The binder covers a patch of Archease, from an unclassified Nitrospira, formed by one helix and the strands and loop beside it. The exposed side chains there are a mix of charged, polar and hydrophobic.

Target sequence: MTDDMGKAHRFLDEIVLGDLAFEATGNSVSELFAAAGLAVIEVMADPLTVETNWTKDCFLSESELEDLFFEWLNSIVFIKDVEGVVFHKVHAMVRQDSENNLWHLDATLTGDRVDAARQDLRTDVKAVTKHLFEIRHDESGWYARAVLDL

Starting minibinder, 72 residues: DFEFFFFFFNFFKKELKNGEFIYLLARILALLKEEGGEKEAEKLLRQIKKEFPDDFKEVIKIYKKFKEELNQ

Predicted structure:
């Protein structure tokens, strides 16, 4: 559970070598997706050192929310690899489409092409794994946990 | 297409028994030459990441180099 005055995500120290786990929370599913997306981008570079000269919209649909969340986080890593970018910020809007039994994500990733001379680059993320992967909703709000393969 | 031929020659020597991988990568590179083919090429890149994860980093290097050469 994250302190309301603090970050919506936190990194876990006791996970196996070569991997990095985080937890994220949100008052809405959209806030959870944004918080988790921010955690992934922060692992790769300090967002404060990344300019905003590059933007991409990301549209995903899945029948299960957990699958949408998994594909969301892995899309960030995929886009980093394919476009050769790191990120400044993320925006995420999640909606349930009951008519078609789908969940939809409309997200925007903002950042810039990798430039080690001007950016504080951190750790390369290979993938988001299914190990300890969880998303749930309880009386405290939305919660998720994911493990990153470094 | 000298870079395309060079890629096939070196990859064929390295991965002789993987016809599906060679086909997917060749298709990706062909799609990059087509107007508007990048979205479909990305779908095939995702497929390579799922099916041939050990080769994905090398595929991305080839992909980026080919895109740069197409812009010259």
């Amino acid at each position: 559970m994250t302190d309301d005055m603090g970050k919506a995500h936190r990194f876990l120290d006791e996970i196996v070598l070569g991997d990095l786990a985080f937890e994220a929370t949100g008052n809405s599913v959209s806030e959870l997706f944004a918080a988790a997306g921010l955690a992934v981008i922060e692992v790769m570079a300090d967002p404060l050192t990344v300019e905003t000269n590059w933007t991409k919209d990301c549209f995903l649909s899945e029948s299960e929310l957990e699958d949408l969340f998994f594909e969301w986080l892995n899309s960030i890593v995929f886009i980093k690899d394919v476009e050769g970018v790191v990120f400044h910020k993320v925006h995420a809007m999640v909606r349930q489409d009951s008519e078609n039994n789908l969940w939809h994500l409309d997200a925007t990733l903002t950042g810039d092409r990798v430039d080690a001379a001007r950016q504080d680059l951190r750790t390369d993320v290979k993938a988001v794994t299914k190990h300890l992967f969880e998303i749930r909703h309880d009386e405290s709000g939305w919660y998720a946990r994911a493990v990153l393969d470094l | 297409d000298f870079e395309f031929f060079f890629f096939f020659f070196n990859f064929f020597k390295k991965e002789l028994k993987n016809g599906e991988f060679i086909y997917l990568l060749a298709r990706i590179l062909a799609l990059l030459k087509e107007e508007g083919g990048e979205k479909e090429a990305e779908k095939l890149l995702r497929q390579i990441k799922k099916e041939f994860p050990d080769d994905f980093k090398e595929v991305i290097k080839i992909y980026k180099k080919f895109k740069e050469e197409l812009n010259q």

All structures, and every verdict on whether a mutation helps, hurts or leaves binding alone, are computed rather than measured. Each variant is compared with the parent sequence, the best design up to that point. Mutations are always in the binder.

The first variant is I60L/K64Y, in helix 4. The starting design has no reliable placement on the target, so neither old residue has contacts to report. The pair is predicted to be harmful. The variant is also unplaced, leaving no contacts to explain the loss, and the starting design is retained.

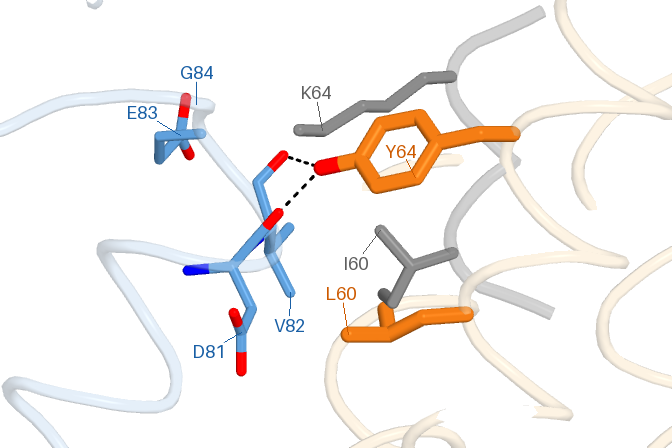
I60L/K64Y near target D81, V82 and E83, with old side chains in gray, new ones in orange and target residues in blue. In every panel, a dashed line is a polar contact in that particular model; the discussion ignores those that don't recur across predictions.

R46W/K49Y replaces two basic residues of helix 3, neither with a defined partner, by aromatics. The modelled interface improves greatly, and this becomes the parent sequence. W46 lies against target E71, N74, S75 and F78. Y49 contacts target N74, V77 and F78, and hydrogen-bonds to both the side chain and backbone of N74. The rings probably anchor the binder by covering the exposed face of the target helix, though their shares cannot be separated here.

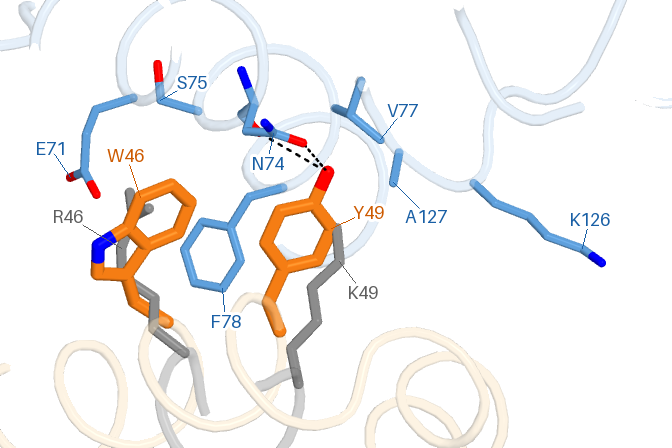
R46W/K49Y with target E71, N74, S75, V77 and F78.

Y49I/K64R changes that tyrosine, seated on target N74, V77 and F78, and a lysine that hydrogen-bonds to the backbone of target D81. The result is a large predicted loss. The binder no longer settles in a dependable position, perhaps because short, branched isoleucine offers neither the ring's reach nor its hydroxyl.

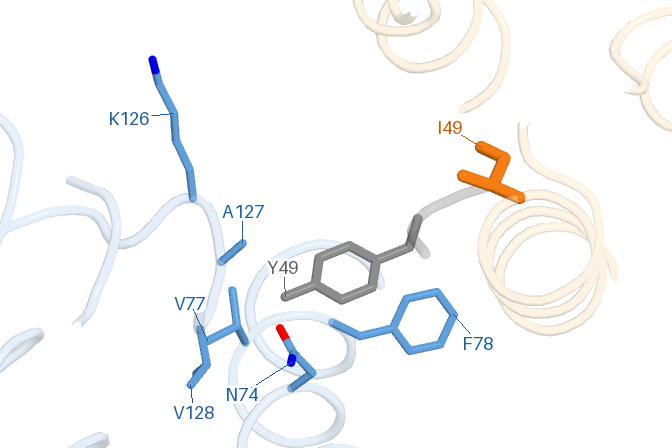
Y49I, overlaid on the parent's pose, with target N74, V77 and F78.

E42F removes a helix 3 glutamate that sits near the like charge of target E83. It is computed to be strongly unfavorable. Yet F42 touches target K56, F78 and V82, and binder L45 gains contact with target V82. These added contacts do not explain the loss.

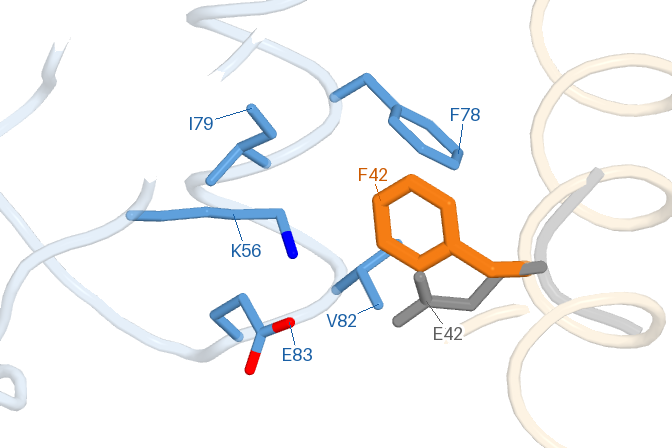
E42F among target K56, F78, V82 and E83.

K64L puts a hydrophobic side chain where lysine bonds to the target D81 backbone. The modelled interface deteriorates. L64 only grazes target D81 and V82, although binder I60 now reaches D81. Leucine's side chain cannot donate a hydrogen bond, which is the likely cost.

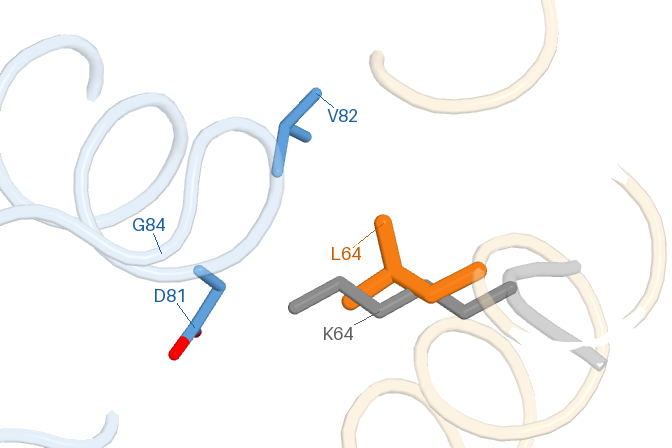
K64L beside target D81, V82 and G84.

W46Q exchanges the tryptophan lying across target E71, N74, S75 and F78 for a smaller, polar residue. This is predicted to be very harmful, and the model can no longer place the binder with confidence. As a lone mutation, it suggests that the broad indole surface is an anchor that flexible glutamine cannot replace.

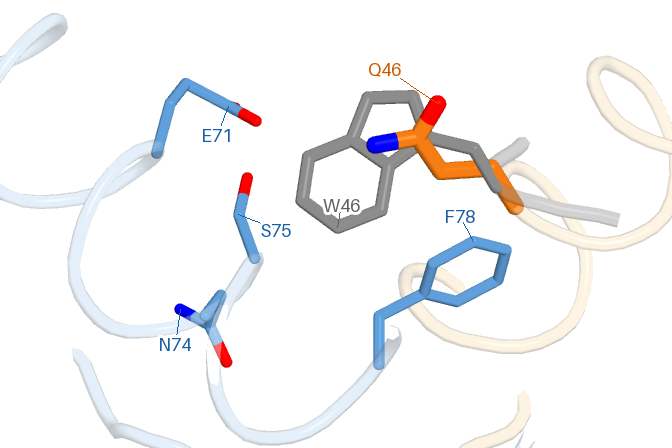
W46Q with target E71, N74, S75 and F78.

E42R reverses the charge of the glutamate next to target E83. A large predicted loss follows. Opposite charges might be expected to pair, but no reliable binding arrangement emerges. Taken with E42F, this hints that the position tolerates large side chains poorly.

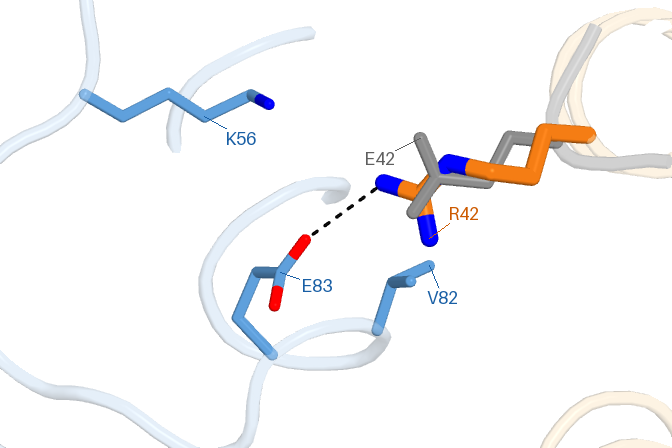
E42R near target K56, V82 and E83.

Y49M/F56Y alters the tyrosine on target N74, V77 and F78, along with a helix 4 phenylalanine resting on target F78 and D81. The combination is computed to be unfavorable. M49 keeps the packing partners but loses the hydrogen bonds to N74, while Y56 stays on F78 and bonds to D81. Elsewhere, binder E42, K50 and K57 gain packing contacts, but I60 leaves target V82 and K64 loses its backbone bond. The lost interactions may outweigh the new ones, though neither mutation can be blamed alone.

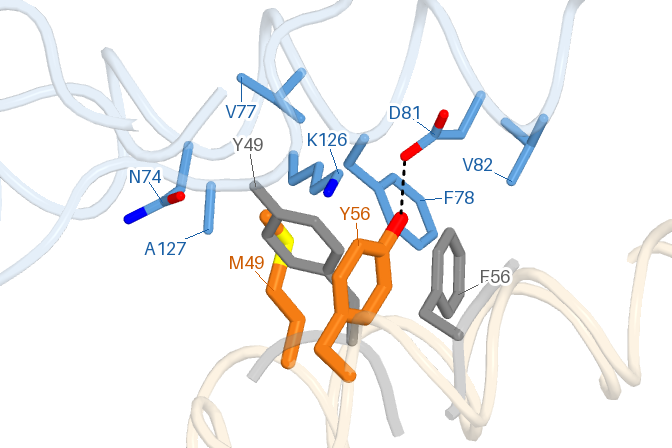
Y49M/F56Y with target N74, V77, F78 and D81.

In Y49I/K57W, the tyrosine bonded to target N74 changes together with a helix 4 lysine that forms salt bridges with target D81 and D124, close to target K80. The modelled interface deteriorates sharply, leaving no trustworthy placement. Both variants containing Y49I end this way, which casts suspicion on isoleucine, but removing the lysine's charge could also contribute.

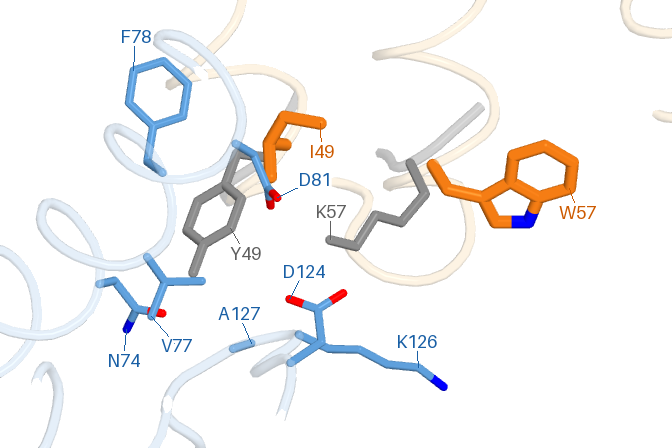
Y49I/K57W, overlaid on the parent's pose, with target N74, F78, D81 and D124.

F56K/K57A removes the ring on target F78 and D81 and the lysine paired with target D81 and D124. The pair is predicted to be very harmful. The binder's new K56 bonds to the backbone of target K126, and A57 makes no lasting contact. Binder Y49 trades its hydrogen bonds with target N74 for one with D81, while W46 loses target E71. The binder seems to shift once this packing and charge pairing are both gone.

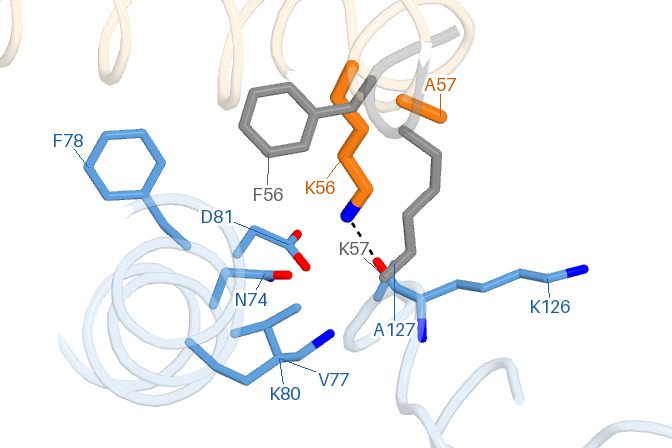
F56K/K57A with target F78, K80, D81 and K126.

E42N/K50R neutralizes the glutamate near target E83 and changes a helix 3 lysine salt-bridged to target E71. It is predicted to be harmless but no better, so the parent sequence stays. R50 keeps the bridge, and N42 just brushes target F78, V82 and E83. Binder K33 pairs with target E83 and L45 reaches target V82, but binder E38 approaches E83's like charge and K64 loses its backbone bond. These changes may simply cancel.

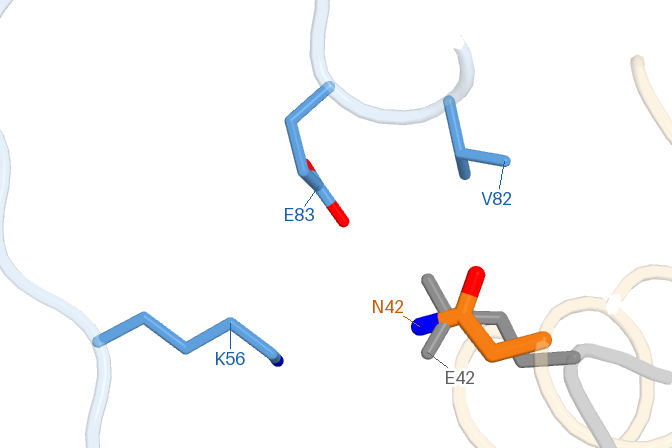
E42N near target K56, V82 and E83.

K64E places an acid where the lysine bonds to the target D81 backbone. The predicted loss is large. E64 makes only a glancing contact with target V82. Glutamate cannot donate the bond and brings negative charge toward an acidic stretch, which may be why it fares worse than leucine.

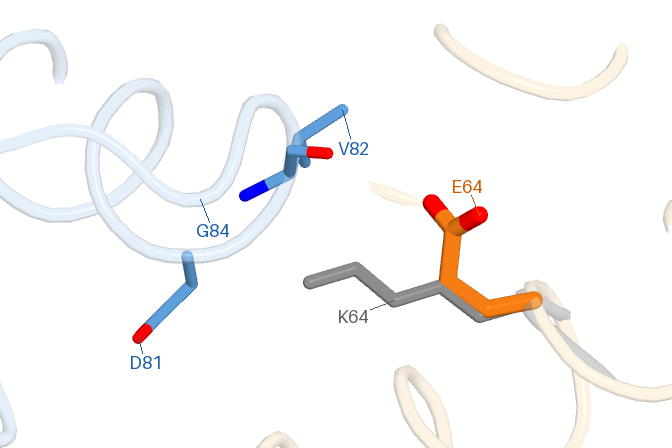
K64E beside target D81, V82 and G84.

K64R, now on its own, swaps that same partner of target D81 for another basic residue. The modelled interface is about as good as before, and the mutation is not kept. R64 preserves the backbone bond, consistent with a need for a donor here. Binder I60 gains contact with target D81, while K50 loses its bridge to target E71. This result points to Y49I as the likely source of the loss in Y49I/K64R.

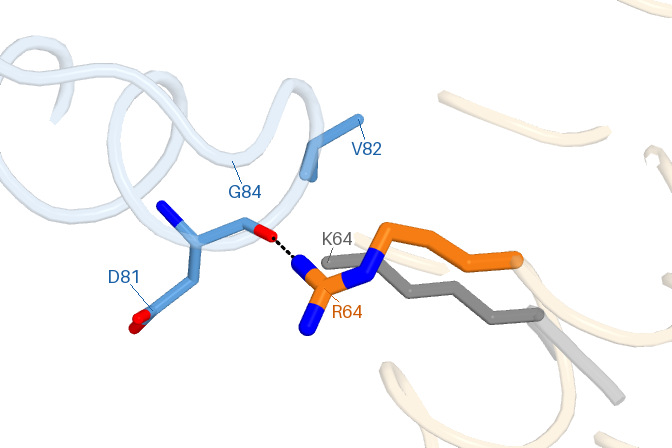
K64R with target D81, V82 and G84.

K64H substitutes an imidazole ring for the amine bonded to the target D81 backbone. It is computed to be favorable and joins the parent sequence. H64 hydrogen-bonds to the backbones of target D81 and V82 and rests against V82. Binder E42 and I60 add packing on target V82 and D81, respectively. A compact ring that both bonds and packs probably suits the end of this target helix.

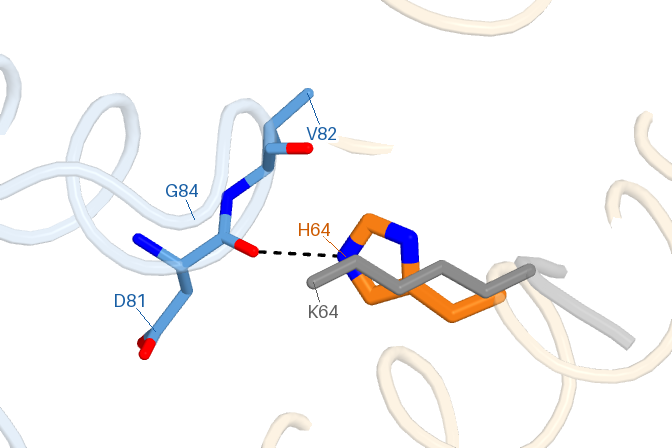
K64H next to target D81, V82 and G84.

D1S/F56W changes the binder's first residue, which has no stable target contact, and enlarges the ring on target F78 and D81. There is a predicted gain, and both mutations are carried forward. W56 keeps those contacts, extends to target V82 and hydrogen-bonds to D81. S1 still has no steady partner, so the indole, with its wider face and NH donor, is the more plausible cause, although it is not tested alone.

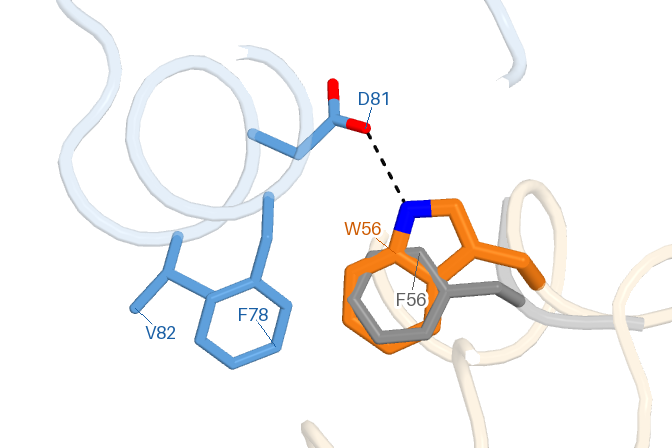
F56W with target F78, D81 and V82.

K57R replaces the lysine that bridges target D81 and D124 near target K80. The computed effect is neutral, and lysine stays. R57 keeps the D124 bridge, bonds to that residue's backbone and leans on target K126, but no longer pairs with D81. It appears to exchange one set of contacts for another of similar worth.

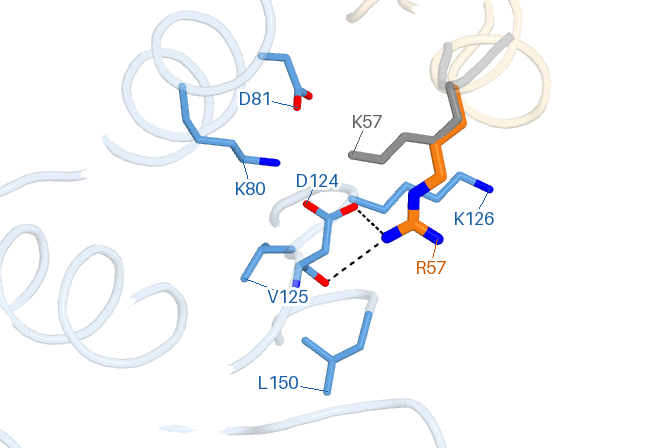
K57R among target K80, D81, D124 and K126.

L45I/Y49F reshapes a helix 3 leucine touching target F78 and strips the hydroxyl from the tyrosine bonded to target N74. The modelled interface deteriorates greatly. I45 still meets F78, and F49 still covers target N74, V77 and F78, but the hydrogen bond is gone. Its absence probably matters. However, the Y49M variant also lacks it and suffers less, so isoleucine's branching within the helix may share the blame.

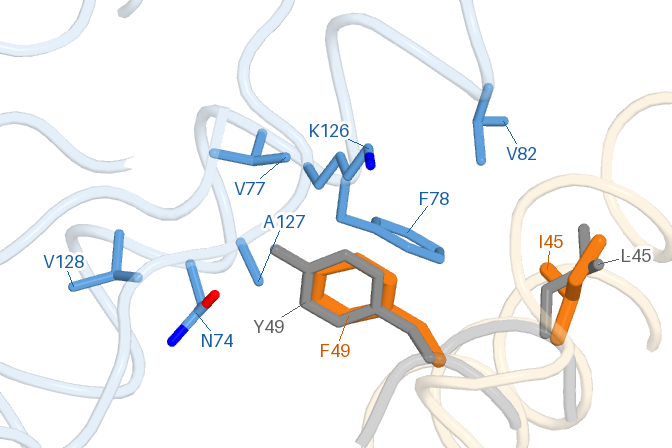
L45I/Y49F with target N74, V77, F78 and V82.

E42D/Y49W shortens the glutamate lying on target V82 near E83 and enlarges the ring on target N74, V77 and F78. The variant is predicted to be harmful. W49 contacts target N74, F78 and A127, giving up V77 and the hydrogen bond. D42 remains near target E83 and pairs with target K56. Binder K33 and E38 gain salt bridges too, while K57 loses its bridge to target D81. A poorer fit at position 49 may outweigh the new charge pairs, but the two mutations are not separated.

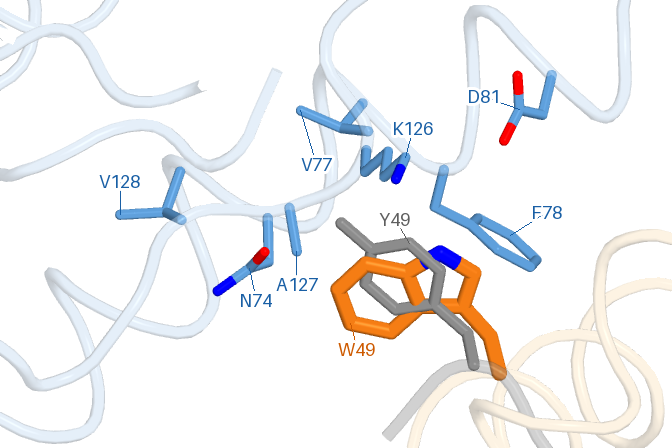
Y49W with target N74, V77, F78 and A127.

The best design overall carries D1S/R46W/K49Y/F56W/K64H. It has a confidently modelled interface and is predicted to bind far better than the starting design.

Final sequence: SFEFFFFFFNFFKKELKNGEFIYLLARILALLKEEGGEKEAEKLLWQIYKEFPDDWKEVIKIYHKFKEELNQ

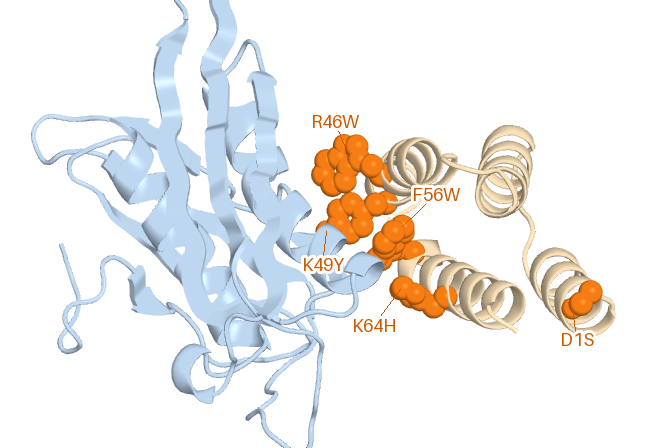
The final complex, with the target in pale blue, the binder in pale orange and the side chains of D1S/R46W/K49Y/F56W/K64H as orange spheres.

The predictions favor a binder whose helices 3 and 4 surround target F78 with aromatic rings, some also making hydrogen bonds. That means tryptophan at 46, tyrosine at 49 bonded to target N74, and probably tryptophan at 56 bonded to target D81, with L45 and I60 packing alongside. Position 64 does best with a donor to the target backbone, histidine ahead of lysine or arginine. Either lysine or arginine appears acceptable at 50 and 57, facing target E71 and D124.

The predictions disfavor glutamine at 46, leucine or glutamate at 64, phenylalanine or arginine at 42, and removing the ring at 56 together with the charge at 57. Every replacement of Y49 also comes with a predicted loss, although each is paired with a second mutation.